The starting design is a nanobody modelled against a largely helical surface of a YlbF family regulator from an unclassified Limosilactobacillus. All structures and outcomes here are computed predictions, untested by experiment.

Target: MVVNIYDTANEMEEQMNKTQEFTALKKAFADMQADPDSMLLFTKFQSKQMELQKKQQTGQQPTQDEIKEMQDLAQQFSAKPLIKNLMEKEQAMDNMLQQLNEIITGPIRNLYNSVMPNPNQDKDQK

Starting nanobody: QVKLQESGGGLVQPGGSLRLSCASSVPLVGLYGMGWYRQAPGKQRELVAGIKGFSLTNYADSVKGRFTISRDDAKNTVFLQMNSLTTEDTAVYYCNAKQREAGEYVYYWGQGTQVTVSS

The predicted pose of the binder on its target:
């Protein structure tokens, strides 16, 4: 029997909105957005991380000033309860997504493991 | 591209200790987060410990008080100190890194290092 897996995927998307993990993540974002100081730090941290990420992709190393700036931002970041809470909810969400990926990829992983001697072939979560 | 290489796995007696290392090909300050996962035979991969920023750590309940995650930015390395090991800790341990790109997260994984706790 051939099924349309995308009908199931669309139902999972609808259910995602009702999970405790996603609901907590939404609340954590709303709480942070309502606090200008926390939101400013979050935006600065994200923008700087993206900037450094782009430099790394071109083979450039961060300067000492850039490293110090990120360390200073990380200290301010760690001191904000709303940001700490957001990151905790993001971790819970990441854990759920990882478990879903293991379930979805299981049939393919099992098939390849039954005919191939290479363990740990499923390394990509993208 | 971020490349991660785990090391420090091996055979250890129950009650023993082991320290895993995860070397990153890029400076850690550019990564949104890093962590350790493990997968025992026939089981799903599970989070063991995560670290975001410099000090925001999270642990699975089964390892709290026994395992410690840490980072050394000068060496581009994340560590997992595992104490009071039991046979239930036997698994392949994977290092993980997370970056934020254009509103999405990109995940990078190492190849894994085997930890075997056996008498």

Numbering runs sequentially along each chain and follows no antibody scheme. CDR1 lies against the target's Q49, L52, Q56 and P62, while CDR2 covers its A74 and M87. The binder's Y32, K52, K98 and Y107 form polar contacts with an acidic patch, target E90 and D94, and framework residues lean on the same helix. Each trial mutates the best design so far, called the parent.

The first trial, S55→T, is predicted to bind much like the parent. In CDR2, serine only grazes target S78, whereas threonine hydrogen-bonds to the backbone of target A74. The new bond may do little more than replace one to water, and the mutation is not kept.

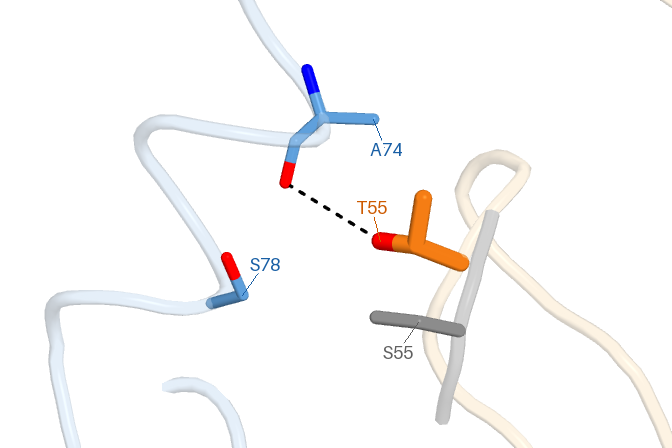
S55→T beside target A74 and S78, with the old side chain gray, the new one orange and target residues blue. The close-ups each come from a single predicted structure, whose polar contacts are dashed; the description keeps to bonds found in a majority of the models.

As a result of G30→V, predicted affinity increases. This CDR1 glycine scarcely reaches target Q49 and Q56, but valine packs against target L52 and Q53, and the backbone of binder V29 gains a hydrogen bond to target Q49. A compact hydrophobic group beside the leucine apparently outweighs the packing lost by framework residues Y37 and R45. The variant becomes the parent.

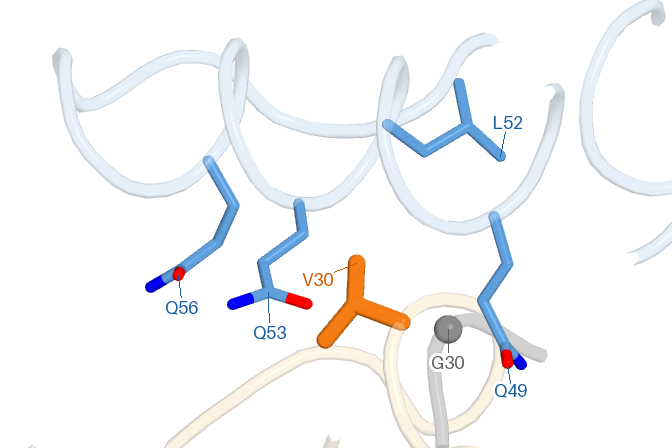
G30→V with target Q49, L52, Q53 and Q56.

With the parent as the baseline, G53→A raises modelled affinity. The CDR2 glycine makes only glancing contact with target F45, A74 and F77, while alanine rests against target F77 and M87. Its methyl group probably fills a small hydrophobic gap and may also steady the loop. The mutation is carried forward.

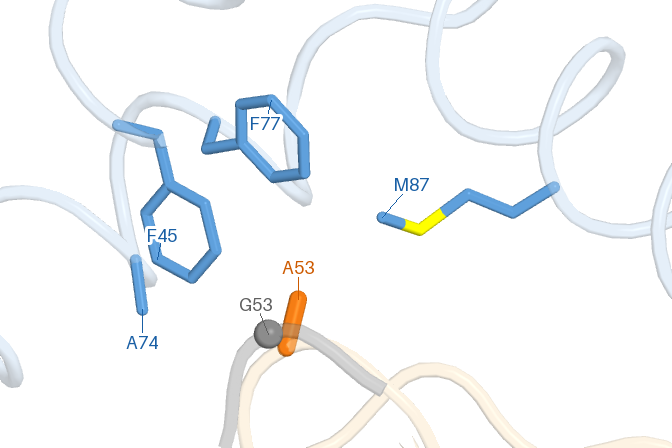
G53→A among target F45, A74, F77 and M87.

The predicted grip of the V26→N/V29→H/A53→I variant loosens greatly. In the parent, V26 meets target Q56, V29 nestles among target L52, P62 and M70, and A53 fits against target F77 and M87. The variant cannot be placed reliably, so its contacts are unknown. Polar groups in CDR1 or crowding by isoleucine could be responsible, but the trial cannot separate them. All are discarded.

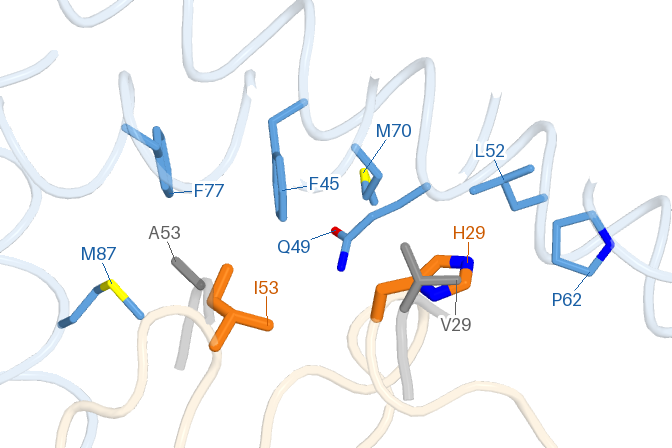
V29→H and A53→I with target residues including L52, P62, M70, F77 and M87.

Modelling V30→Y against the target places it below the parent. Tyrosine keeps the contact with target L52, trades Q53 for Q56 and P62, and hydrogen-bonds to the target backbone at Q60. However, the backbone of binder L31 loses its bond to target Q49. The ring may push CDR1 out of its seat, so valine stays.

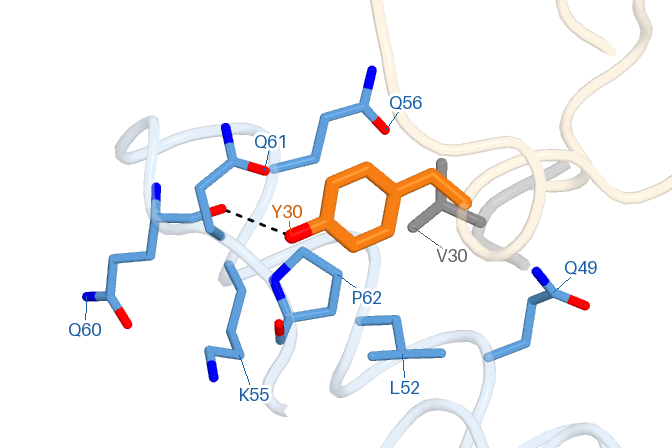
V30→Y near target Q49, L52, Q56, Q60 and P62.

The R100→A binder is expected to bind about as strongly as the parent. This CDR3 position hydrogen-bonds to target Q53 through its backbone, which alanine does equally well. The arginine side chain seems dispensable in this parent, but with nothing gained by removing it, it remains.

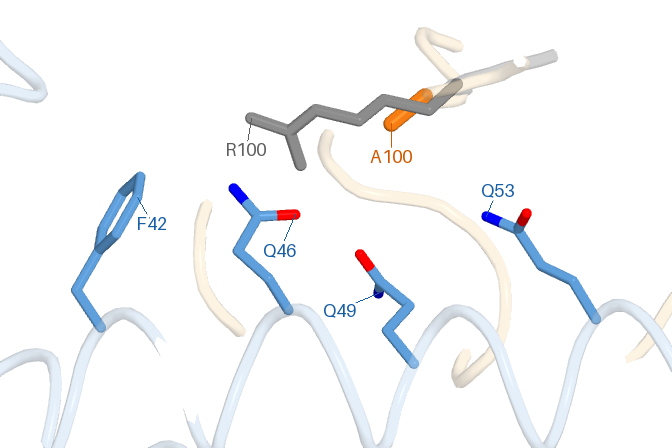
R100→A with target F42, Q46, Q49 and Q53.

V26→H is flagged by the prediction as probably looser than the parent. Both side chains lie against target Q56, so the local contact does not explain the decline. Farther off, binder Y37 and K52 lose hydrogen bonds and Y107 loses packing, perhaps because the larger CDR1 residue disturbs the overall fit. Valine is retained.

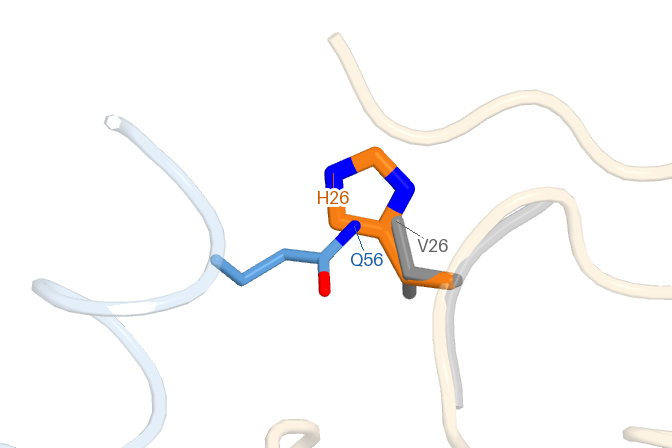
V26→H beside target Q56.

After Y107→H, computed affinity holds. The CDR3 tyrosine both touches and hydrogen-bonds to target D94; histidine gives up the packing but bonds to target D94 and Q98. Meanwhile the salt bridge to target E90 passes from binder K52 to R100. These and other exchanges appear to cancel, and the parent stands.

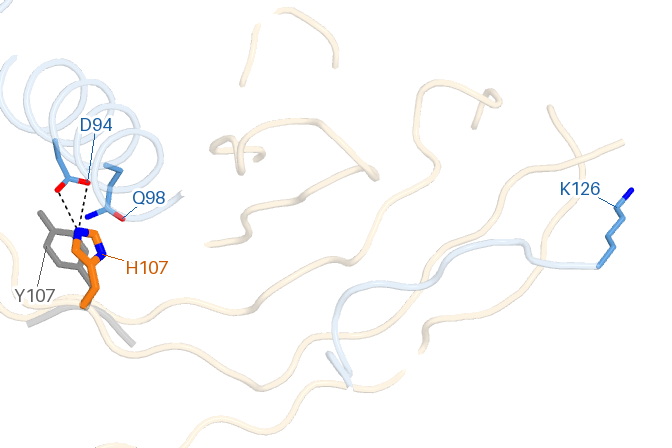
Y107→H with target D94, Q98 and K126.

Relative to the parent, L31→R/Y32→F sharply lowers predicted affinity. In the parent's CDR1, the L31 backbone bonds to target Q49, while Y32 contacts target M87 and hydrogen-bonds to E90. No dependable arrangement emerges for the variant, which is dropped. Phenylalanine lacks the bonding hydroxyl, and a charged arginine may unsettle the loop, but neither change is tested alone.

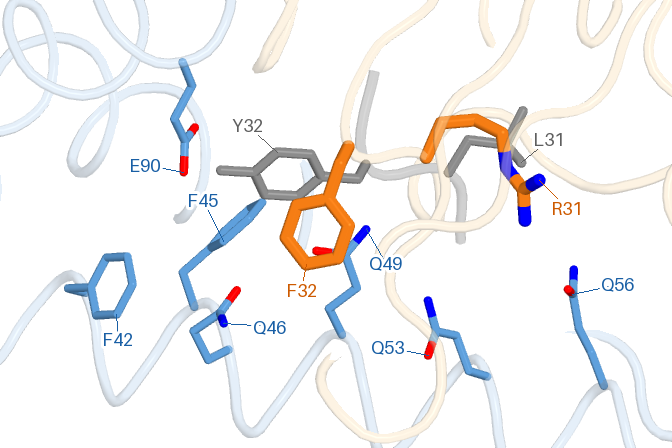
L31→R/Y32→F near target F42, F45, Q49 and E90.

The modelled grip of the K52→F/S55→L/E101→Q variant neither tightens nor loosens. In CDR2, lysine's salt bridge to target E90 and contacts with M87 give way to phenylalanine resting on target Q91. Leucine reaches target A74 and Q75, while CDR3 position 101 stays at the fringe. New packing may offset the lost polar contacts, and none of these mutations is adopted.

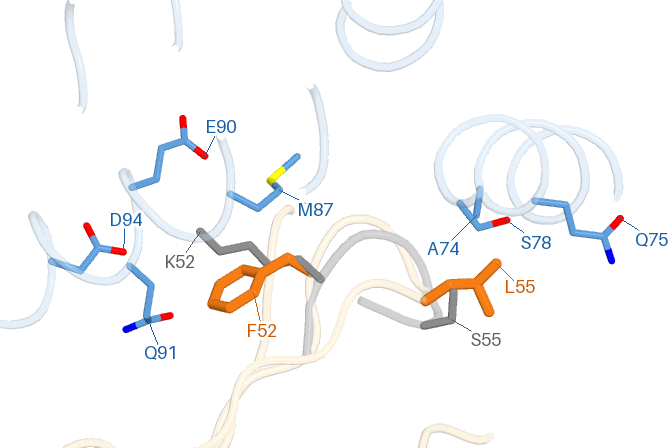
K52→F and S55→L with target A74, Q75, M87, E90 and Q91.

The calculation places Y32→L level with the parent. Leucine surrenders tyrosine's contacts with target M87 and E90 and merely brushes target Q49 and Q53. Gains elsewhere, including a salt bridge from binder K52 to target D94, may compensate. Tyrosine stays, though its hydrogen bond looks inessential, which casts suspicion on the arginine in the earlier L31→R/Y32→F pair.

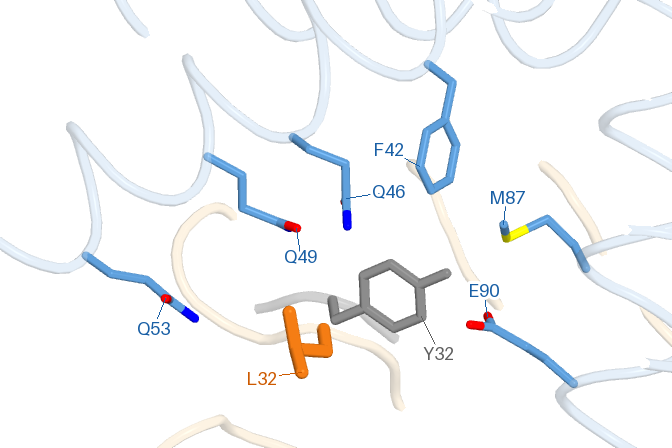
Y32→L with target Q49, Q53, M87 and E90.

The Y32→W/S55→V/Y107→H binder is predicted to bind more strongly than the parent. Where tyrosine reached toward target E90, tryptophan lies against target F42, F45 and M87, a hydrophobic cluster suited to its broad ring. Valine meets target A74, and histidine keeps the bond to target D94 while adding contact with Q98. The nanobody shifts, and framework residues Y37 and L47 lose contacts. Histidine alone was neutral, which points toward the other mutations or their combination without isolating a cause. All three enter the parent.

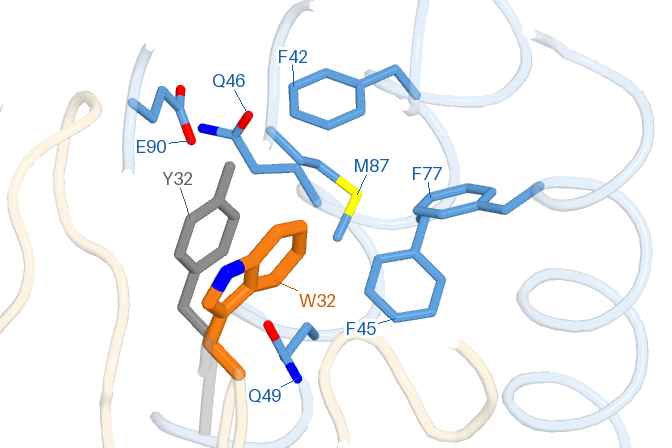
Y32→W among target F42, F45, F77, M87 and E90.

E104→L/Y105→F emerges from the prediction as probably tighter than the parent. In CDR3, glutamate has no lasting target contact, and leucine only skims target L97. Phenylalanine keeps tyrosine's packing on target E90 and D94 but not Q91, while binder W32 exchanges target F42 for F77. Removing a negative charge near the acidic patch may help, although the contacts do not settle the matter. Both mutations are kept.

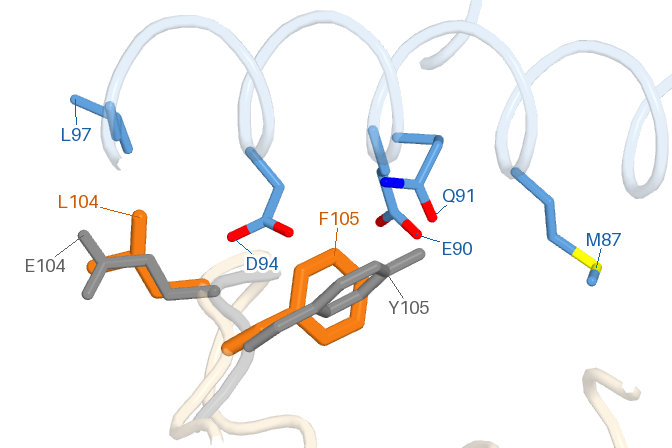
E104→L/Y105→F near target E90, Q91, D94 and L97.

With F54→V, expected affinity holds. The CDR2 phenylalanine spans target F45, M70 and A74, whereas valine touches target Q71 and A74. Binder V29 and W32 lose some packing as L56 and Q99 gain some. An aromatic ring thus seems optional here, but valine brings no advantage and is not adopted.

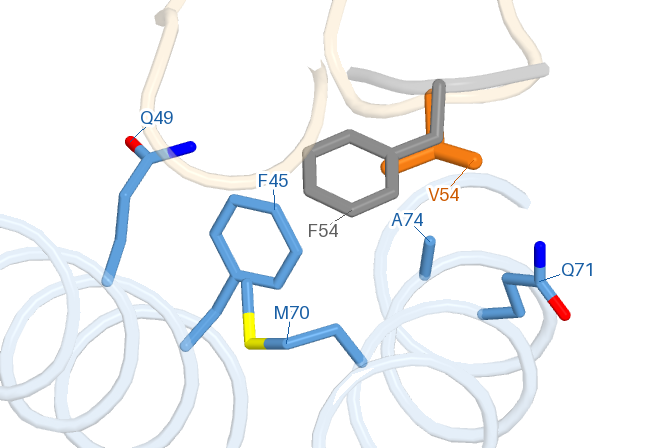
F54→V with target F45, M70, Q71 and A74.

Against the parent's baseline, G103→S/F105→R greatly lowers computed affinity. In CDR3, serine loses glycine's faint contact with target E90, and arginine replaces the ring's packing on target E90 and D94 with a salt bridge to E90. Binder W32, K98 and R100 also lose contacts. The charge pair may be a poor substitute for the ring, or the loop may need glycine's flexibility. Neither mutation is kept.

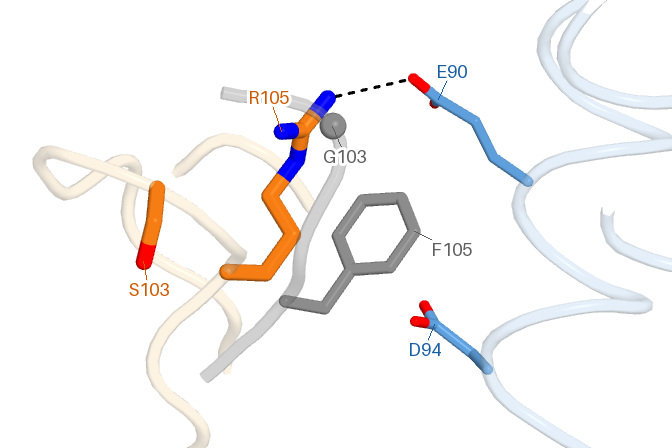
G103→S/F105→R beside target E90 and D94.

The predicted grip of the E101→S variant is essentially unchanged. Neither residue at this CDR3 position stays in contact with the target, suggesting that removing a negative charge is no benefit in itself. The parent is retained.

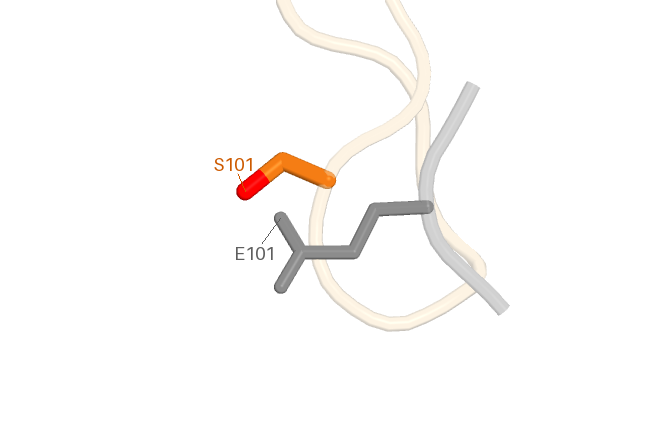
E101→S, with no target residue close enough to be drawn.

The best design overall is G30→V/Y32→W/G53→A/S55→V/E104→L/Y105→F/Y107→H. Its interface is modelled with confidence, and it is predicted to bind far better than the starting nanobody.

Final sequence: QVKLQESGGGLVQPGGSLRLSCASSVPLVVLWGMGWYRQAPGKQRELVAGIKAFVLTNYADSVKGRFTISRDDAKNTVFLQMNSLTTEDTAVYYCNAKQREAGLFVHYWGQGTQVTVSS

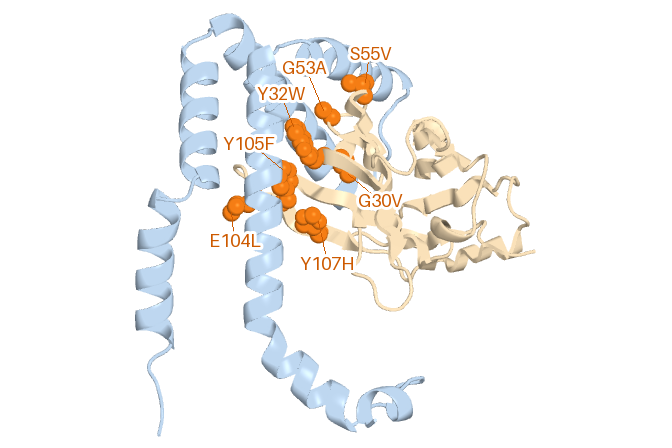
The final complex, with the target pale blue, the binder pale orange and side chains that differ from the start as orange spheres.

The predictions favor a binder that fits hydrophobic side chains of suitable size to two areas of this target. Around target L52, P62 and M70, they favor valines at binder positions 29 and 30, flanked by V26 and P27, with the CDR1 backbone bonded to target Q49. At target F45, F77 and M87, they favor a small alanine at binder position 53 and, as part of a combination, tryptophan at 32 with valine nearby at 55. The acidic E90 and D94 of the target are met by the binder's positive K98 and R100, a hydrogen-bonding ring at 107 and an aromatic ring at 105, best paired with leucine at 104.

Binder positions 54 and 101 tolerate the smaller residues tried. The predictions argue against histidine at 26 and tyrosine at 30, and strongly against the combinations V26→N/V29→H/A53→I, L31→R/Y32→F and G103→S/F105→R. They favor close packing that leaves the loops seated, and an added hydrogen bond or salt bridge does not by itself promise tighter predicted binding.